The target was a bacterial DUF4276 family protein.

Target sequence: MNVYVEGGGDTNSLRAECRRGFAEFLKKAGLTGTMPRIIACGSRRDAYNSFCIAIRQGTPAMLLVDSEESVIAVAQQHTDPDQWQPWLHLRQRQGDGWEKPAGSDDQQCHLMTQCMESWLIADSAALTKFFGQGFRTHLLPQGDVERIAKQQVYDLLENATRSTTKGRYGKGAHSFTLLALIDPAKVQQASPWAQRFITQLHARMSS

Starting nanobody, numbered sequentially along the chain: EVQLVESGGGVVQPGGSLRLSCVASRIITNLDVMAWYRQTPGNQRDWLATIYVLDRLNYADSVKGRFTVSRDNAKNTVYLQMNSLRPEDTALYYCRDKRRGYWGQGTLVTVSS

Predicted complex (target, then binder):
């Protein structure tokens, strides 16, 4: 099973950090001993293209990308998240316009809603421990992280961290280190899309 | 080998209540994502509810407000409390481990006067 993720930019160092961050997160989510291969693709377009190649080749695969904005209502109408339609969201989003590749289904595509940093703010205790003195925990949301726009998530992180001894949150400096430290149970509680991803990945790796 | 065992089904009058139990075998080391389904003859299994990590709950519209899922990790058991039962709730009720894909054998609920 290959999991193609958006992340890691253009450098080998960032891609290695991306793979390490997701690997530690998934181990904490209970996948130790049954880990997928994590492919850090850099851009969301490269992740999609690599996923499409894997599907054509018959390689077991999942795609994980940011939703970039609120997931459209019709894509998540059903009260069972297993029946949601992430490909409908990605097809209709102006910046994406991606068709579901023939031979794939909606359960092979998952969204970080609205971005990976939405997962980070779900675990304020881990952020407090990492950033230390000066971290402003009260600025972080309680509960639903998926309604917070991507820019607002970055603004919250900047504001909560700007006076810490580790300094302001920086995506290249902190993101994947924090991904390795946060509690996946808290992420799943705060993000139904994350819960959907982890549940489906467990089922695929258990069979 | 049986991984999930449902119990607590029976005959009840409309407006009544039942509590179903789903006991997981020791091979199932956590109950992190557990779900309830039901099936009437000739139909697909209908999803009813899922309980996730930290007790996050999702319910189908048809049972929301009447059914409640809970979990007791010490007893390796998930429960379905069914209140205000209706004749259309008559079905075979299944528990599922959604992470491992296991199904129980089902327990029959009959709602009739």
């Amino acid at each position: 099973m290959n999991v193609y993720v958006e992340g890691g930019g253009d450098t080998n160092s960032l891609r290695a950090e991306c793979r390490r961050g997701f690997a530690e997160f998934l181990k904490k989510a209970g996948l130790t001993g049954t880990m997928p291969r994590i492919i850090a693709c850099g851009s969301r377009r490269d992740a999609y293209n690599s996923f499409c190649i894997a599907i054509r080749q018959g390689t077991p695969a999942m795609l994980l990308v940011d939703s970039e904005e609120s997931v459209i209502a019709v894509a998540q109408q059903h009260t069972d998240p297993d029946q949601w339609q992430p490909w409908l969201h990605l097809r209709q989003r102006q910046g994406d316009g991606w068709e579901k590749p023939a031979g794939s289904d909606d359960q092979q595509c998952h969204l970080m809603t609205q971005c990976m940093e939405s997962w980070l703010i779900a675990d304020s205790a881990a952020l407090t421990k990492f950033f230390g003195q000066g971290f402003r925990t009260h600025l972080l949301p309680q509960g639903d992280v998926e309604r917070i726009a991507k820019q607002q998530v970055y603004d919250l992180l900047e504001n909560a961290t700007r006076s810490t001894t580790k300094g302001r949150y920086g995506k290249g400096a902190h993101s994947f280190t924090l991904l390795a430290l946060i509690d996946p149970a808290k992420v799943q509680q705060a993000s139904p899309w994350a819960q959907r991803f982890i549940t489906q990945l467990h089922a695929r790796m258990s069979s | 080998e049986v991984q999930l065992v449902e119990s607590g089904g029976g005959v009840v009058q409309p407006g009544g209540s039942l509590r179903l139990s789903c006991v997981a075998s020791r091979i199932i080391t956590n109950l992190d994502v557990m779900a309830w389904y039901r099936q009437t003859p000739g139909n697909q299994r209908d999803w009813l509810a899922t309980i996730y990590v930290l007790d996050r709950l999702n319910y189908a519209d048809s049972v929301k407000g009447r059914f409640t899922v809970s979990r007791d990790n010490a007893k390796n058991t998930v429960y379905l409390q069914m209140n205000s039962l209706r004749p259309e709730d008559t079905a075979l009720y299944y528990c599922r481990d959604k992470r491992r894909g296991y199904w129980g054998q089902g327990t029959l609920v009959t709602v009739s006067s």

All structures and binding outcomes described here were computed, and none was measured.

The first mutant carried N58S in the binder's CDR2, where N58 formed a hydrogen bond to the backbone of target loop residue T79. The edit appeared to lower predicted affinity and was not kept. S58 only grazed target T79 and P81, probably because serine was too short to make the same bond.

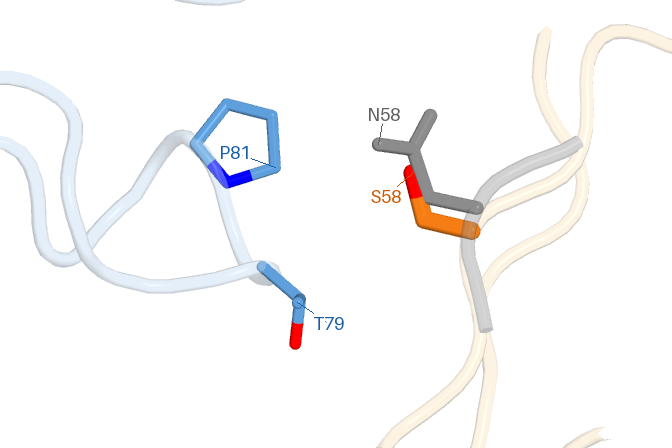
N58S beside target T79 and P81, with the old side chain in gray, the new one in orange and target residues in blue. Only one of the repeated predictions is pictured each time, with dashes for its possible hydrogen bonds; the description keeps to bonds found in a majority of the models.

R56N changed a CDR2 arginine that lay against Q189 and P192 on the target's helical surface. With the starting design as reference, predicted binding was far worse. No reliable binding pose emerged. Asparagine may have lacked both the reach of arginine and the aliphatic stretch that can rest against a proline ring.

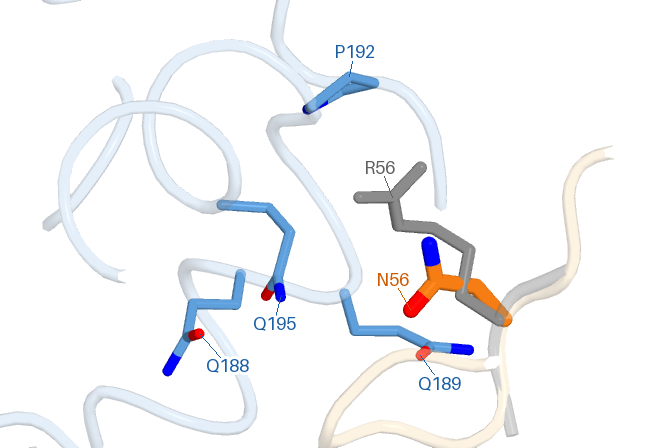
R56N laid onto the earlier design's pose, with target Q188, Q189, P192 and Q195.

V53A shortened a CDR2 residue that sat against target A185 and Q188. The modelled interaction lost much of its strength relative to the starting design, and the binder could not be placed with confidence. The methyl groups of valine probably filled space against the helix that alanine left empty.

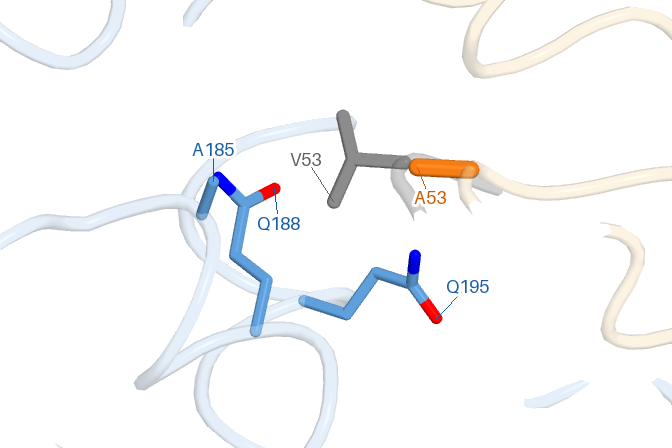
V53A with target A185, Q188 and Q195.

L54M altered the next CDR2 residue, which touched target A185 and Q189. It yielded a binder predicted to grip the target more firmly, and this became the best design so far. M54 touched the same residues, so no new partner explained the gain. Its unbranched, flexible side chain may simply have fitted the helix surface better.

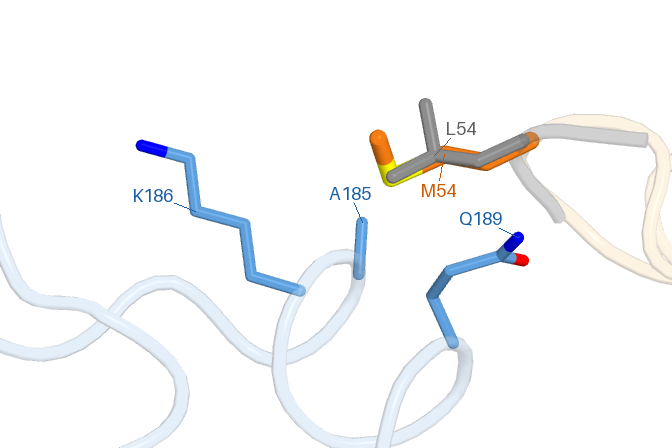
L54M with target A185, K186 and Q189.

Y59I was then made on the L54M design, at a CDR2 residue whose backbone formed a hydrogen bond with target T79. Modelling suggested little effect on recognition of the target, and the edit was not carried forward. I59 made only marginal contact with T79, which implied that neither the aromatic ring nor that bond contributed much.

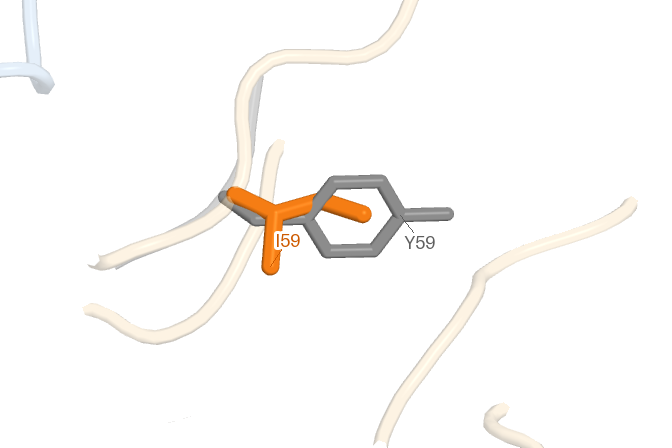
Y59I, with no target residue close enough to be drawn.

M54I replaced the methionine lying against target A185 and Q189. Predicted affinity fell far below that of the best design so far, and no dependable pose was found. Since leucine and methionine had both been accommodated, hydrophobic character alone seemed insufficient. Isoleucine branches next to the backbone, which may have crowded the contact or distorted the loop.

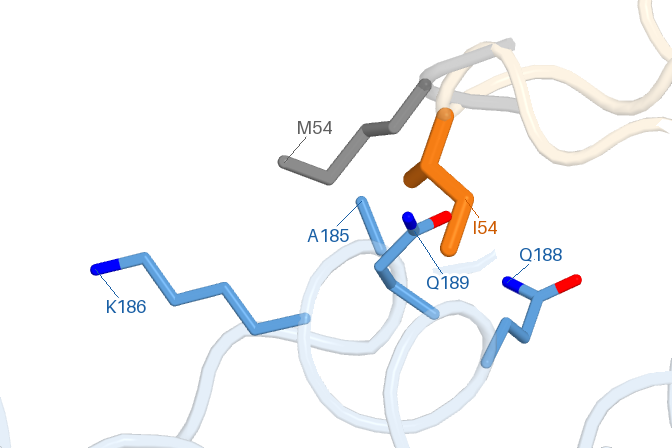
M54I laid onto the earlier design's pose, with target A185, K186, Q188 and Q189.

R56V returned to the arginine, which in the L54M design donated a hydrogen bond to the backbone of target Q189 and lay along Q189, P192 and Q195. Against that design, the mutant was computed to bind far worse. Its position on the target was uncertain. Valine has no side-chain donor and was probably too short to span this surface.

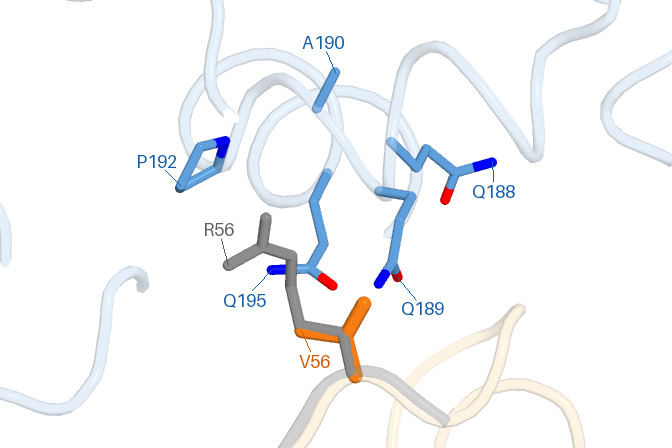
R56V laid onto the earlier design's pose, with target Q188, Q189, A190, P192 and Q195.

Y59T placed a small polar residue at the position whose backbone bonded to target T79. The predicted interaction kept about the strength of the best design so far, which therefore remained L54M. T59 only brushed T79, while binder V33 gained contact with target T199. As with isoleucine, the result suggested that this side chain mattered little.

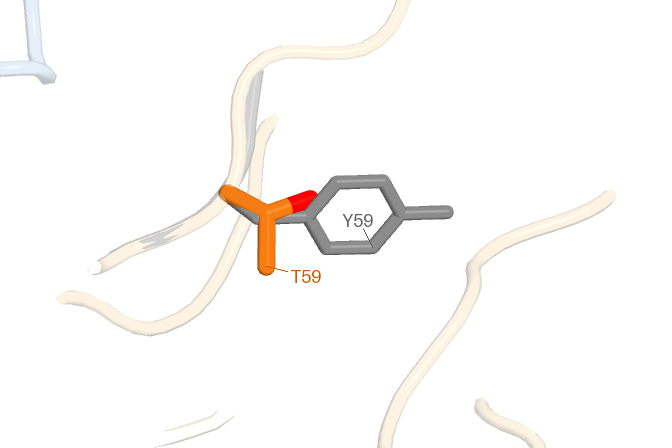
Y59T, with no target residue close enough to be drawn.

R99Y changed a CDR3 residue that rested against target H202 and used its backbone to hydrogen-bond with target S206. The resulting binder was predicted to hold the target more firmly, making L54M/R99Y the best design so far. Y99 retained both contacts and also touched target T199. Its broad, flat ring probably covered the helix around T199 and H202 better than the flexible arginine had.

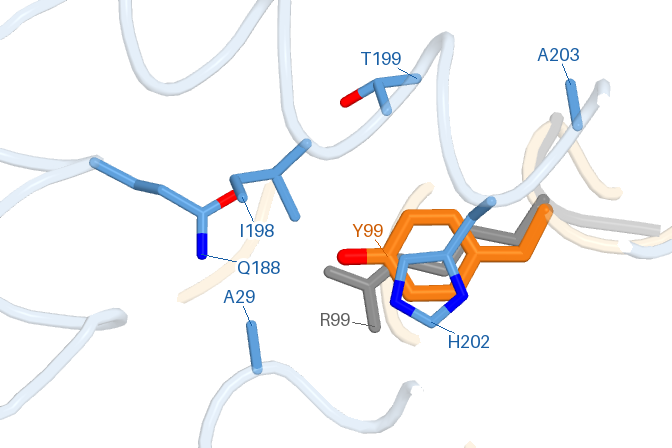
R99Y with target A29, Q188, I198, T199, H202 and A203.

Y99L exchanged that ring, which contacted target T199, H202 and S206, for an aliphatic side chain. The model suggested that this greatly hindered recognition, and tyrosine was retained. L99 nevertheless kept those contacts and added a backbone-to-backbone hydrogen bond with target A203. Elsewhere, binder K98 gained a salt bridge with target D80, and binder N58 lost contact with target P81. These changes did not readily explain so large a drop, although leucine may have matched the surface less closely than a ring.

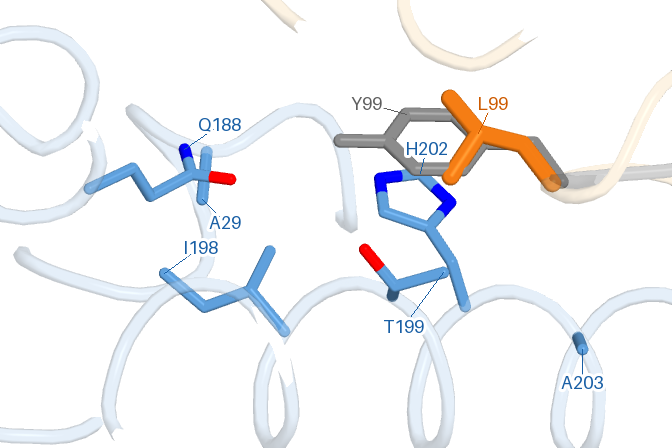
Y99L with target A29, Q188, I198, T199, H202 and A203.

Y52D replaced a CDR2 tyrosine that lay against target Q195. It appeared to leave predicted affinity far lower than in the best design so far, with no trustworthy pose. Aspartate removed a large packing surface and may also have brought negative charge too near target D80.

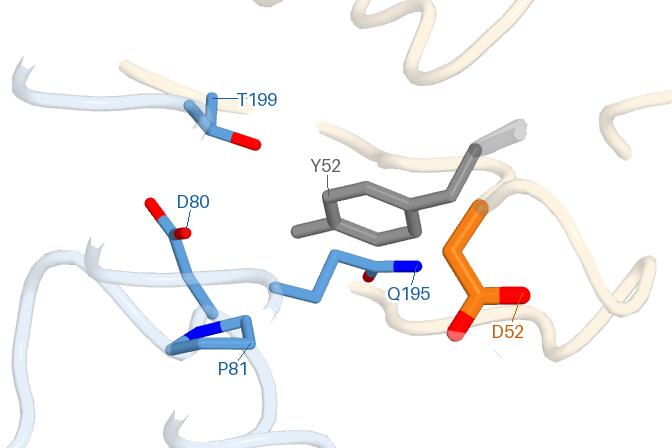
Y52D with target D80, P81, Q195 and T199.

Y99V put a small, branched residue in place of the tyrosine that covered target T199 and H202 and bonded through its backbone to S206. Relative to L54M/R99Y, computed binding was far worse. The complex could not be modelled with confidence. Valine was probably too small to cover this patch, and as with leucine, being hydrophobic did not make up for the missing ring.

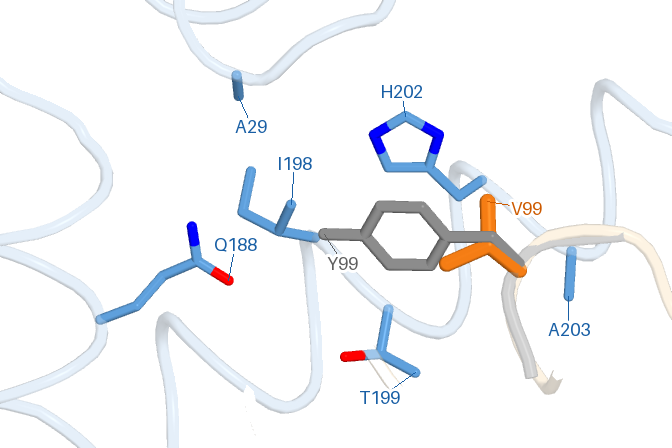
Y99V laid onto the earlier design's pose, with target A29, Q188, I198, T199, H202 and A203.

R56L replaced the CDR2 arginine, whose contact in the best design so far was its hydrogen bond to the backbone of target Q189. The modelled interaction became much weaker. L56 still lay against Q189 but could not donate that bond, suggesting that nonpolar contact alone was a poor substitute.

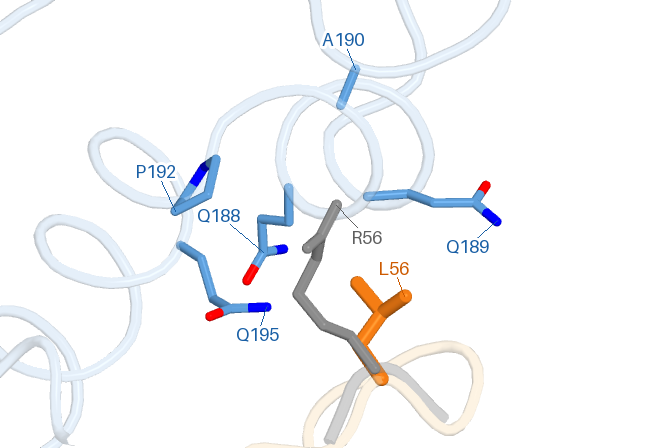
R56L with target Q188, Q189, A190, P192 and Q195.

R56S put a short hydroxyl side chain in place of the same arginine bonded to target Q189. This gave a binder predicted to grip less firmly than the best design so far, and it was set aside. S56 made only glancing contact with target Q189 and Q195, consistent with a need for a long hydrogen-bond donor. The contacts did not explain why serine cost less than asparagine, valine or leucine.

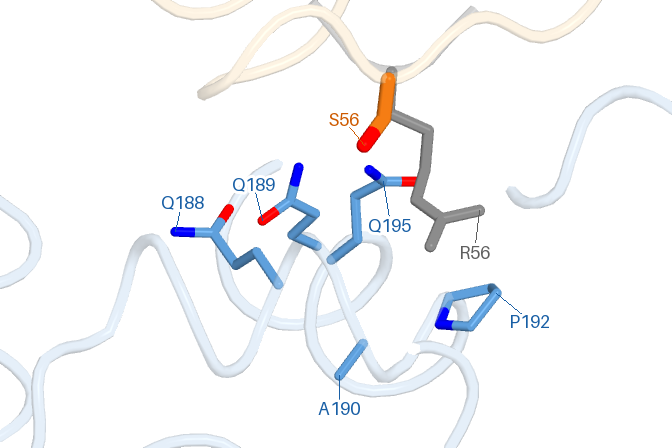
R56S with target Q188, Q189, A190, P192 and Q195.

Y99N substituted a small amide for the CDR3 tyrosine in contact with target T199, H202 and S206. Modelling indicated that recognition was severely impaired. N99 kept the H202 contact and the backbone bond to S206 but no longer touched T199. Binder M54 gained contact with target K186 and binder K98 formed a salt bridge with target D80, while binder N58 lost its contact with target P81 and binder Y59 its bond to target T79. Losing the ring may have both uncovered the helix and shifted the binder.

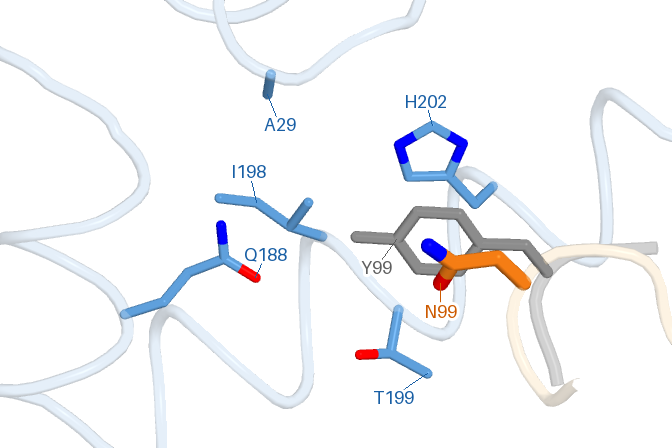
Y99N with target A29, Q188, I198, T199 and H202.

The best design overall was L54M/R99Y. It was predicted to bind far better than the starting nanobody, with a confidently modelled interface.

Final sequence: EVQLVESGGGVVQPGGSLRLSCVASRIITNLDVMAWYRQTPGNQRDWLATIYVMDRLNYADSVKGRFTVSRDNAKNTVYLQMNSLRPEDTALYYCRDKYRGYWGQGTLVTVSS

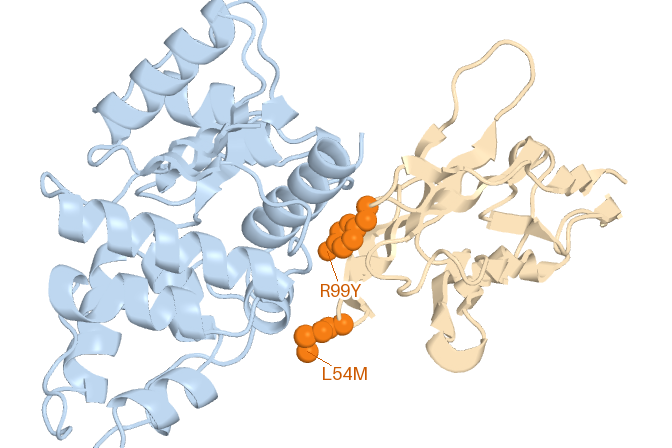
The final complex, with the target in pale blue, the binder in pale orange and the side chains changed by L54M/R99Y as orange spheres.

Taken together, the predictions favored a binder that covered the target's helical surface from A185 to S206 with closely fitted CDR2 and CDR3 side chains. In CDR2, they favored an aromatic Y52 against target Q195, a compact hydrophobic V53 against target Q188, a flexible M54 against target A185 and Q189, and a long donor, R56, reaching the target's Q189 backbone. In CDR3, they favored the aromatic Y99 over target T199 and H202.

At the neighboring target loop, asparagine was preferred to serine at binder position 58 for bonding to the T79 backbone, whereas position 59 tolerated isoleucine and threonine. Binder framework residue W47 lay against target T79 and D80, and binder K98 formed a salt bridge with target D82, but neither was edited, so their importance was untested. The predictions argued against aspartate at binder position 52, shortening at 53 or 58, branching next to the backbone at 54, shorter uncharged residues at 56, and smaller nonaromatic residues at 99, even where the mutant gained contacts elsewhere.